A binder for this site on the head-tail adaptor protein from Thermoactinomyces had to cover a chemically mixed surface. Its strands and loops place aliphatic and aromatic side chains among arginines, lysines and an aspartate, so covering the nonpolar groups also meant accommodating nearby charges. All structures and binding outcomes described here came from computation, and none was measured.

Target sequence: MAWIPMKDKIKITKLEGIDGWGEPIWGESREVKGRISEQTRIVLNQNGEEVSSRYTLYVSPKEVIRYGDKIEFTDSSGLTISGEPLSIKAIKDYGGKVILRKVSLR

Starting design, a 79-residue minibinder: SDVEDLVQYVEDLDYEDVVMTEFAITAELEEVEKNGKPGMSPKQVKKEIKMLKLYRKVLKEKRKEYEAEMKREKKKHHQ

The two are predicted to dock like this:
């Protein structure tokens, strides 16, 4: 789905599980196109706590992103960012169809 | 009314959300105008197009509202 102006490359690595030492077991990686906003925002995390977010990603609604997945990209200053979602939201049209996925990161 | 419902729906969107949603709705509108929608009669498609156009208009007006605010903030900074 290429109906949004999304030129930023984002690597998403699926979280498959946690090992016996508490370390993530990573699954397959894929590269998607999206839009990265580098504006600090306050968002609510999964526990309802206010946390600061430096990056917001807009991706196709077809992209399945779950909490715990590893998200990697290069920001506007050339810094490689690696993190996990703080917040995952859907943007919907009037009829309730999900038309964008919005992901907040530290 | 439909307009009032749409205005309320977009009220909680920040500027970048409005911009991105307007773009997504515009792309959806182009797709529906060209190819219709699976499972919809021509009458239903026509109604869908009308609602998408209305939503796009509300989003555009909200975007312009934000952009006017940004201009005012820029003037204050230079004062």
């Amino acid at each position: 789905m290429a109906w949004i102006p999304m030129k930023d490359k984002i690597k998403i690595t699926k979280l498959e599980g946690i090992d016996g030492w508490g370390e993530p077991i990573w699954g397959e990686s894929r590269e998607v196109k999206g839009r990265i906003s580098e504006q600090t925002r306050i968002v609510l995390n999964q526990n309802g706590e206010e946390v600061s977010s430096r990056y917001t990603l807009y991706v196709s609604p077809k992209e399945v992103i779950r909490y715990g997945d590893k998200i990697e990209f290069t920001d506007s200053s050339g810094l490689t960012i690696s993190g996990e979602p703080l917040s995952i939201k859907a943007i919907k049209d009037y009829g309730g169809k999900v038309i964008l996925r919005k992901v907040s990161l530290r | 009314s439909d307009v009032e419902d749409l205005v309320q729906y977009v009220e909680d969107l920040d500027y970048e959300d409005v911009v991105m949603t307007e773009f997504a709705i515009t792309a959806e509108l182009e797709e529906v105008e060209k190819n219709g929608k699976p499972g919809m009669s021509p009458k239903q498609v026509k109604k869908e197009i009308k609602m998408l156009k209305l939503y796009r208009k509300v989003l555009k007006e909200k975007r312009k509202e934000y952009e006017a605010e940004m201009k005012r903030e820029k003037k204050k900074h230079h004062q």

In the starting model, the binder's second helix made most of the contacts, reaching from the target's Arg35 and Tyr58 to its Trp3, Ile99 and Lys97. The first and third helices met the target around its loop residue Tyr94. Each candidate was made from the running best, initially the starting design, and compared with it.

## Candidate 1: position 23

With tyrosine in place of Phe23, the target was predicted to be bound about as well as by the running best. Phe23, on the binder's second helix, had packed against the target's Trp3, Ile4 and Pro5. Tyrosine kept Trp3 and Ile4 and exchanged Pro5 for Met6, suggesting that either ring suited this nonpolar loop. Phenylalanine was retained.

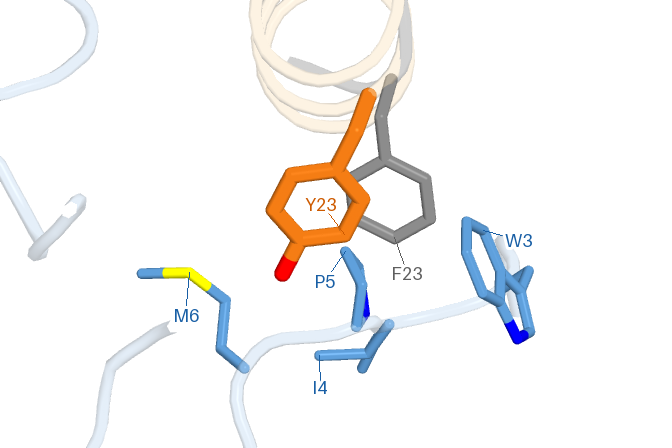
Tyrosine (orange) in place of the binder's Phe23 (gray), with the target's Trp3, Ile4, Pro5 and Met6 (blue). Dashes in these pictures mark polar contacts in a single prediction; the discussion ignores those that don't recur across predictions.

## Candidate 2: position 51

Against the target, the form with valine in place of Met51 performed on a par with the running best in the model. Both side chains packed from the binder's third helix onto the target's Tyr94. A shorter aliphatic group apparently sufficed for this contact but added nothing, and methionine stayed.

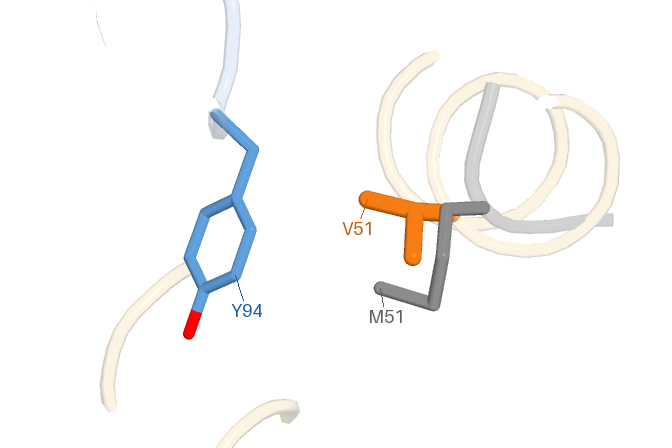
Valine in place of the binder's Met51, beside the target's Tyr94.

## Candidate 3: positions 21 and 24

When serine in place of Thr21 and valine in place of Ala24 were modeled together, the predicted complex was stabilized. Both positions lie on the binder's second helix. Thr21 had packed on the target's Ile91, whereas serine only grazed Ile91, Ile99 and Leu100. Valine kept the alanine's partners, Ile99 and Leu100, and offered them more nonpolar surface.

Elsewhere, the binder's Asp14 gained a salt bridge to Lys102, its Asp17 packed on Ile91, and its Tyr55 on Tyr94. Its Glu28 and Glu48 no longer sat near the like charge of the target's Asp93, although its Glu16 stopped packing on Ser37. The helix may have seated more favorably, but neither substitution could be credited alone. Both were carried forward in the new running best.

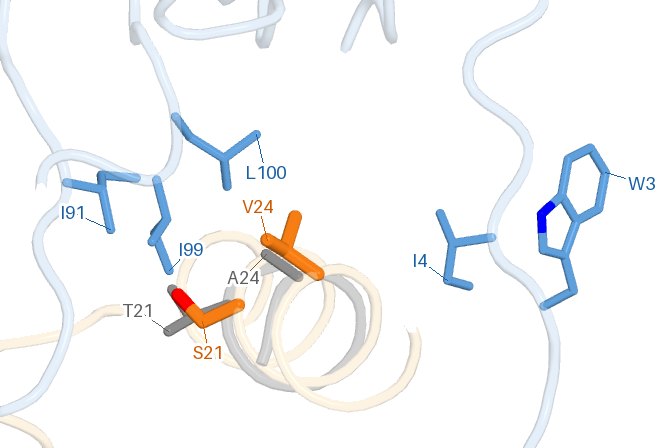
Serine in place of the binder's Thr21 and valine in place of its Ala24, with the target's Ile91, Ile99 and Leu100.

## Candidate 4: positions 14 and 20

Against the running best, glutamine in place of Asp14 with tyrosine in place of Met20 likely lost on predicted binding, by a wide margin. No reliable bound arrangement emerged. Asp14, in a binder loop, had formed salt bridges with the target's Arg41 and Lys102, while Met20, on the second helix, had nestled among the target's Met6, Arg35, Tyr58 and Leu100. Loss of the charge, crowding by a rigid ring, or both could have been responsible. The pair was discarded.

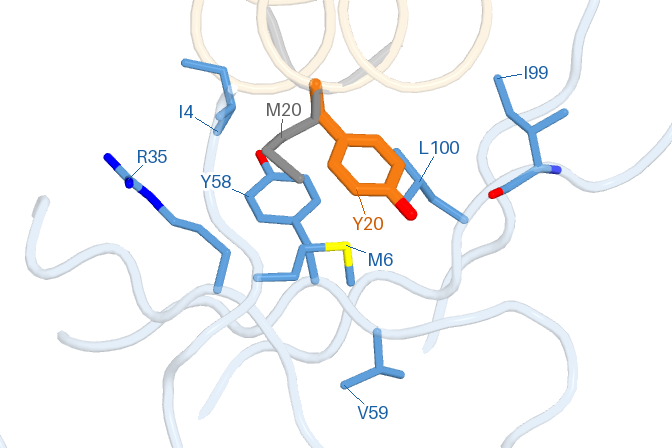
Tyrosine in place of the binder's Met20, overlaid on the earlier design's pose, with the target's Met6, Arg35, Tyr58 and Leu100.

## Candidate 5: position 26

Modeled next was alanine in place of Thr26, which appeared to leave binding essentially unaffected. Neither residue at this second-helix position made a lasting contact with the target, which probably explained the tolerance. The binder's Met20 picked up packing on the target's Pro5 without evident benefit, and threonine was kept.

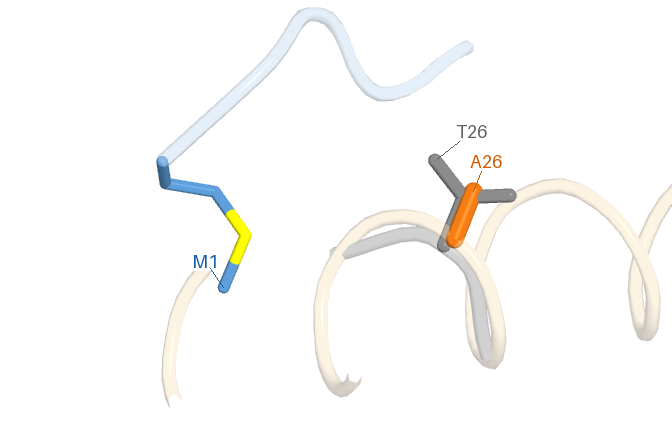
Alanine in place of the binder's Thr26, with the target's Met1.

## Candidate 6: position 23

With tyrosine in place of Phe23, now alongside Ser21 and Val24, predicted affinity for the target was maintained. Here the binder's phenylalanine had rested on the target's Trp3 and Met6, and tyrosine rested on Trp3 and Pro5. Contact with Trp3 was the constant feature across both backgrounds, and the hydroxyl again brought no apparent gain. The running best was unchanged.

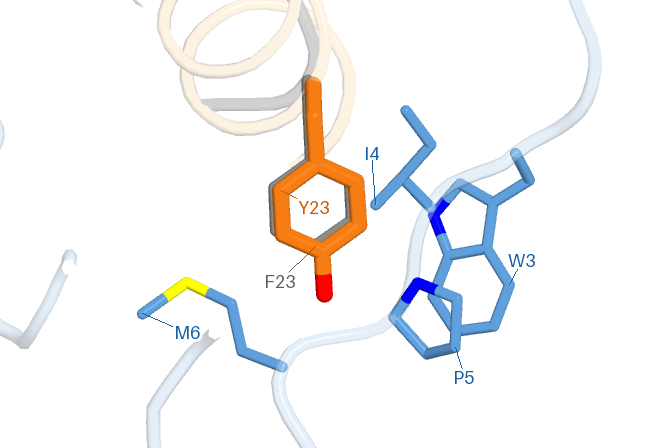
Tyrosine in place of the binder's Phe23, with the target's Trp3, Ile4, Pro5 and Met6.

## Candidate 7: position 28

With tyrosine in place of Glu28, the target was expected to be bound about as well as before. From the binder's second helix, both residues only brushed the target's Lys97, so the charge probably contributed little in this design. A hydrogen bond from the binder's Glu16 to the target's Ser37 disappeared, as did a like-charge approach of the binder's Lys37 to Lys97. Glutamate remained.

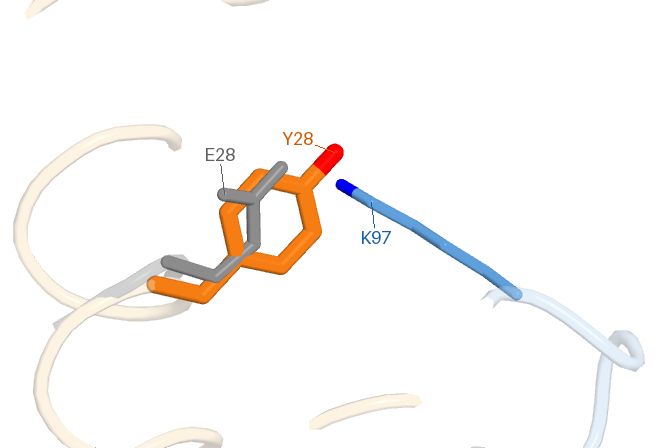
Tyrosine in place of the binder's Glu28, near the target's Lys97.

## Candidate 8: position 21

The form with asparagine in place of Ser21 performed worse against the target in the model than the running best did. Like serine, it touched the target's Ile91, Ile99 and Leu100 only lightly, and it also grazed Lys92. The binder's Glu28 moved back toward the target's Asp93, and its Glu16 lost the hydrogen bond to Ser37. A larger polar group may have fitted poorly against this aliphatic patch and shifted the helix. Serine was retained.

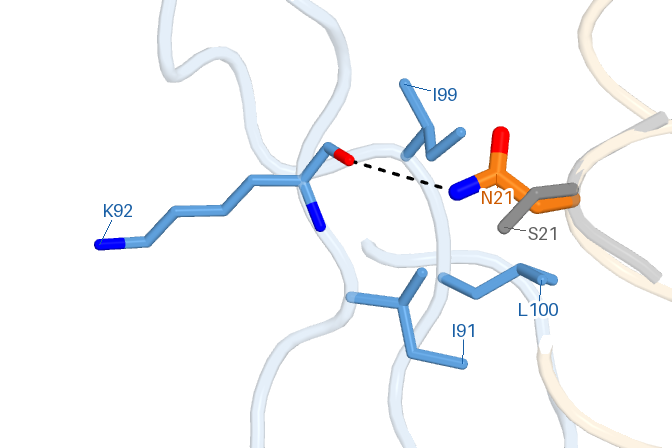
Asparagine in place of the binder's Ser21, with the target's Ile91, Lys92, Ile99 and Leu100.

## Candidate 9: positions 17 and 24

When valine in place of Asp17 and tryptophan in place of Val24 were modeled, the predicted complex was severely destabilized. The binder could not be placed with confidence. On the second helix, Asp17 had hydrogen-bonded to the target's Tyr58, packed on Ile91 and formed a salt bridge with Lys102. Valine could supply neither polar interaction, and tryptophan may have been too large for the space against the target's Ile99 and Leu100. The two effects could not be separated, and neither substitution was kept.

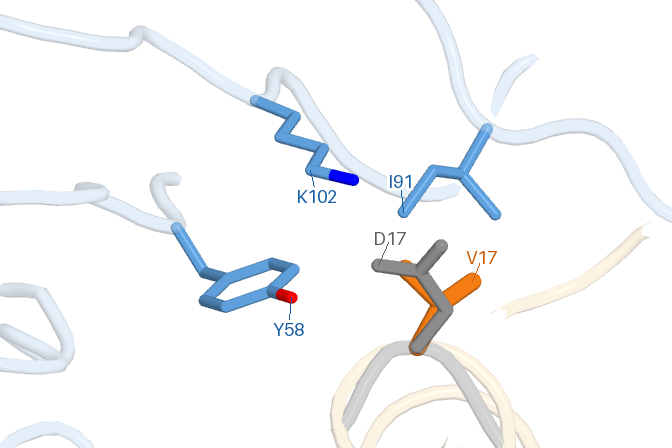
Valine in place of the binder's Asp17, overlaid on the earlier design's pose, with the target's Tyr58, Ile91 and Lys102.

## Candidate 10: position 16

Against the running best, lysine in place of Glu16 likely lost heavily on computed binding. Glu16, early in the binder's second helix, had made a hydrogen bond to the target's Ser37 and a salt bridge to Arg41 while packing on Tyr58. The variant yielded no dependable pose, plausibly because it brought a positive charge toward the target's Arg41 and Arg35. It was not carried forward.

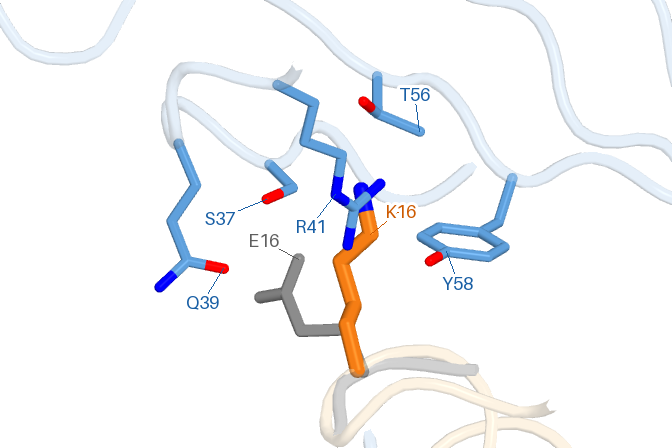
Lysine in place of the binder's Glu16, overlaid on the earlier design's pose, with the target's Ser37, Arg41 and Tyr58.

## Candidate 11: position 16

This model placed arginine where Glu16 had been, and binding appeared to be greatly impaired. Again no credible pose replaced the glutamate's contacts with the target's Ser37, Arg41 and Tyr58. Arginine can hydrogen-bond and stack on aromatic rings, yet it fared like lysine, consistent with repulsion by the target's arginines. The running best stood.

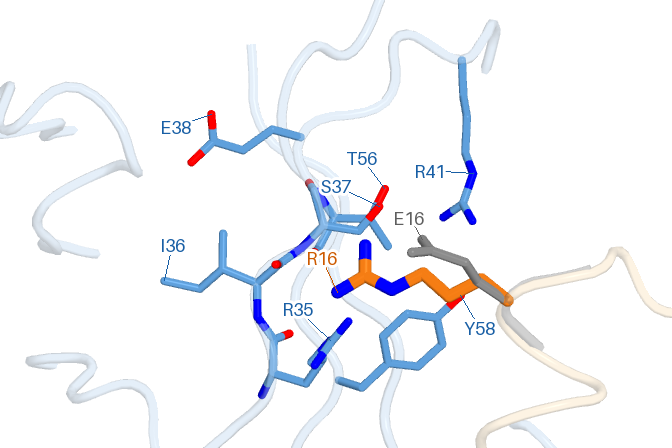
Arginine in place of the binder's Glu16, overlaid on the earlier design's pose, with the target's Arg35, Ser37, Arg41 and Tyr58.

## Candidate 12: position 21

With tyrosine in place of Ser21, predicted affinity for the target decreased sharply. The binder's serine had sat just within reach of the target's Ile91, Ile99 and Leu100, and with tyrosine the binding geometry was left unresolved. Together with the milder penalty for asparagine, this suggested that there was room only for a small side chain. Serine stayed.

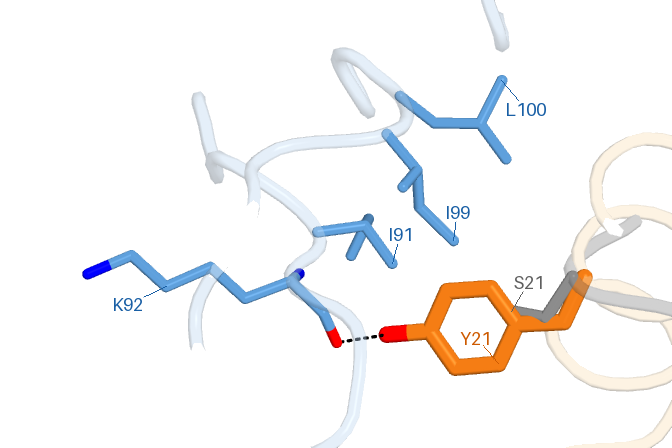
Tyrosine in place of the binder's Ser21, with the target's Ile91, Lys92, Ile99 and Leu100.

## Candidate 13: position 51

With phenylalanine in place of Met51, the target was predicted to be bound far worse than by the running best. The ring still packed on the target's Tyr94, but the binder's Tyr55 lost its contact with that residue. The binder's Asp5 gained packing on Tyr94, and its Tyr9 a hydrogen bond to the backbone of Asp93. Since valine had been tolerated, a bulky ring may have disturbed the fit around this loop, although the contacts did not explain so large a loss. Methionine was kept.

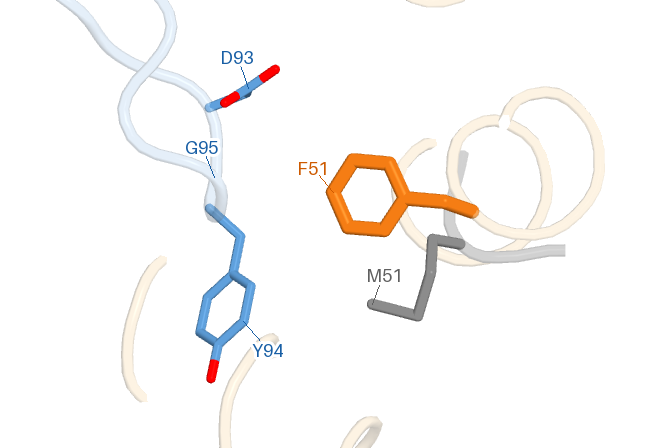
Phenylalanine in place of the binder's Met51, with the target's Asp93, Tyr94 and Gly95.

## Candidate 14: position 19

In the model, the form with leucine in place of Val19 performed on a par with the running best. From the binder's second helix, valine had packed on the target's Ile4, whereas leucine reached Met1. One nonpolar contact near the target's amino terminus apparently replaced another of similar value, and valine was retained.

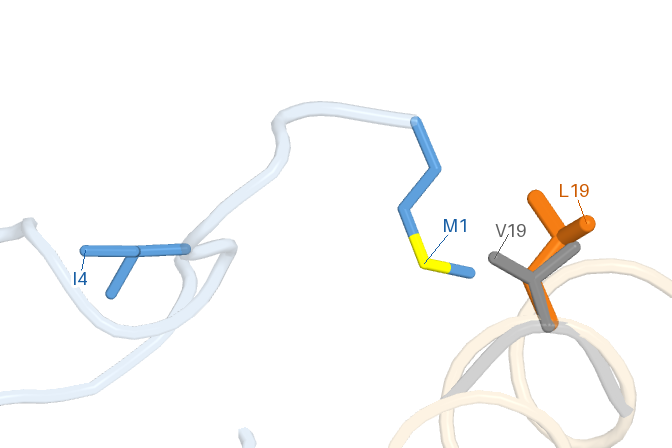
Leucine in place of the binder's Val19, with the target's Met1 and Ile4.

## Candidate 15: positions 23 and 24

When tryptophan in place of Phe23 and isoleucine in place of Val24 were modeled, the predicted complex was destabilized. The larger ring left the target's Trp3 and Met6 for Ile4, Pro5 and Arg35, while isoleucine kept the valine's contacts with Ile99 and Leu100. Losing Trp3 was a plausible cause, but crowding by the isoleucine could not be excluded. Neither substitution was adopted.

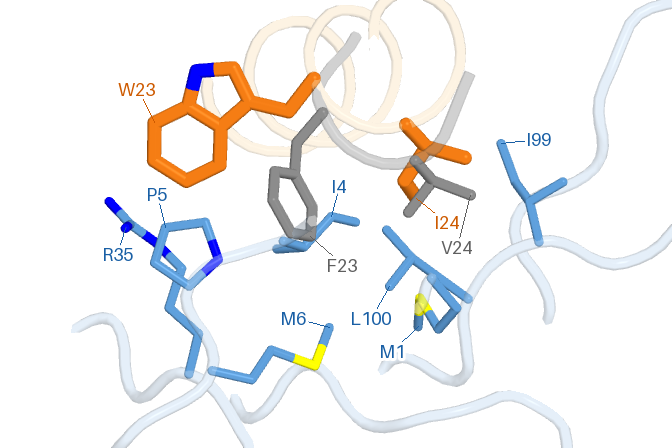
Tryptophan in place of the binder's Phe23 and isoleucine in place of its Val24, with the target's Ile4, Pro5, Met6, Arg35, Ile99 and Leu100.

## Candidate 16: position 16

Against the running best, methionine in place of Glu16 likely won on predicted binding. It gave up the hydrogen bond to the target's Ser37 and the salt bridge to Arg41 but still packed on Tyr58. A flexible, neutral chain may have covered that ring without the cost of desolvating a carboxylate. The result also implied that lysine and arginine had suffered from their positive charge more than from the missing salt bridge. This candidate became the running best.

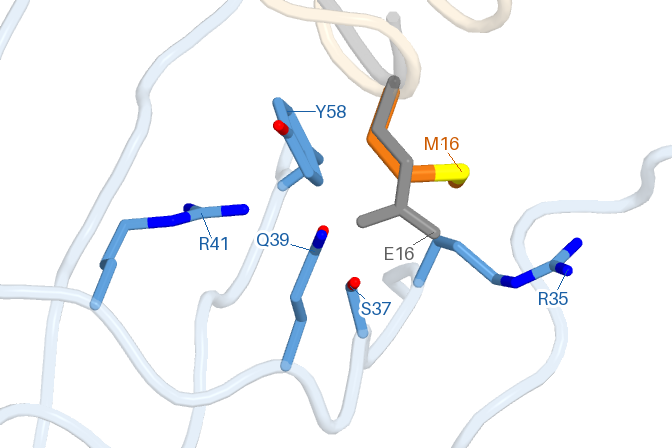
Methionine in place of the binder's Glu16, with the target's Arg35, Ser37, Arg41 and Tyr58.

## Candidate 17: position 9

Modeled in this case was lysine in place of Tyr9, and it appeared to enhance binding. Tyr9, on the binder's first helix, had hydrogen-bonded to the backbone of the target's Lys92 in the starting design but had no persistent contact in the running best. Lysine packed on the target's Tyr94, perhaps because its long methylene chain could lie along the ring. The substitution was carried forward.

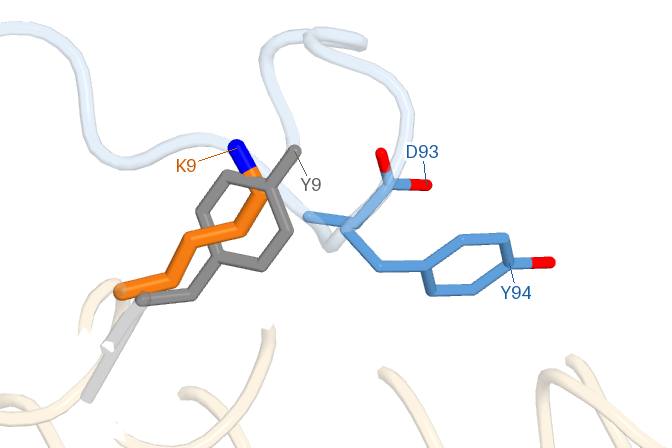
Lysine in place of the binder's Tyr9, with the target's Asp93 and Tyr94.

## Candidate 18: positions 4 and 55

With aspartate in place of Glu4 and phenylalanine in place of Tyr55, predicted affinity for the target was maintained. Position 4, on the binder's first helix, made no regular target contact with either acid. On the third helix, phenylalanine packed on the target's Asp93 and Tyr94 as tyrosine had, suggesting that the hydroxyl was dispensable. The running best was unchanged.

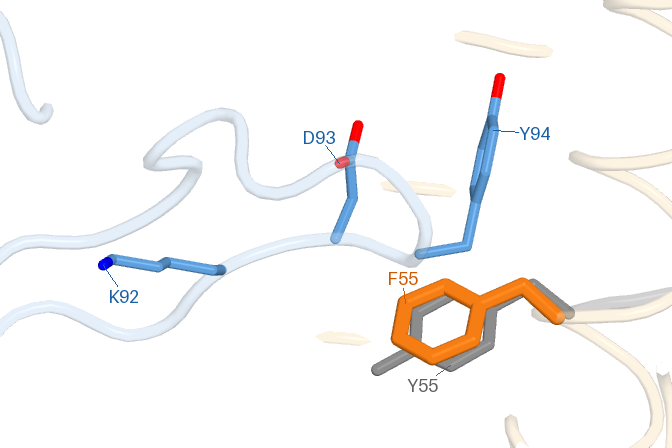
Phenylalanine in place of the binder's Tyr55, with the target's Lys92, Asp93 and Tyr94.

## The resulting design

The best design overall was candidate 17, which carried Lys9, Met16, Ser21 and Val24. It was predicted to bind far better than the starting design, and its interface was modeled with confidence.

Final sequence: SDVEDLVQKVEDLDYMDVVMSEFVITAELEEVEKNGKPGMSPKQVKKEIKMLKLYRKVLKEKRKEYEAEMKREKKKHHQ

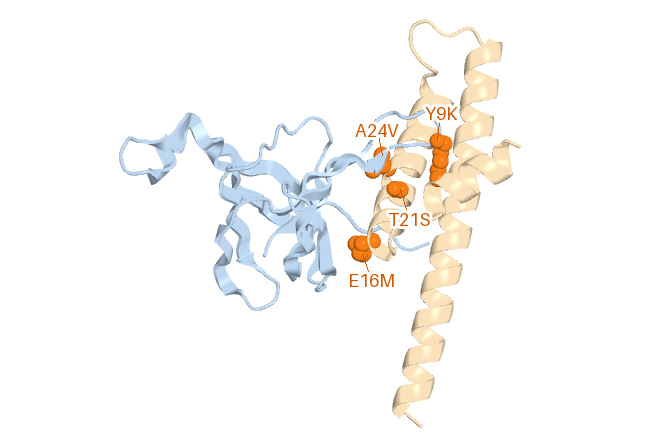
The whole final complex, with the target in pale blue, the binder in pale orange and side chains that differ from the start as orange spheres.

## What the predictions favored

The predictions favored a second helix with closely fitted nonpolar side chains. The binder's Met16 lay on the target's Arg35 and Tyr58, and its Met20 on those residues plus Met6 and Leu100. Position 23 took phenylalanine or tyrosine against the target's Trp3, while valine at 24, paired with a small residue at 21, suited the target's Ile99 and Leu100.

Beside this core, the binder's Asp14 paired with the target's Arg41 and Lys102, and its Asp17 with Lys102 and Tyr58. Both acids appeared worth keeping, although each was replaced only together with another residue. The target's Tyr94 formed a further anchor, contacted by the binder's Leu6, Lys9, Glu48, Met51, Leu52 and Tyr55. There the models favored lysine over tyrosine at 9 and accepted methionine or valine at 51 and either phenylalanine or tyrosine at 55.

The clearest features to avoid in the binder were positive charge at 16, larger side chains at 21 and phenylalanine at 51. Large aromatic residues at 20 and 24, and tryptophan at 23, were also suspect, on the weaker evidence of paired substitutions.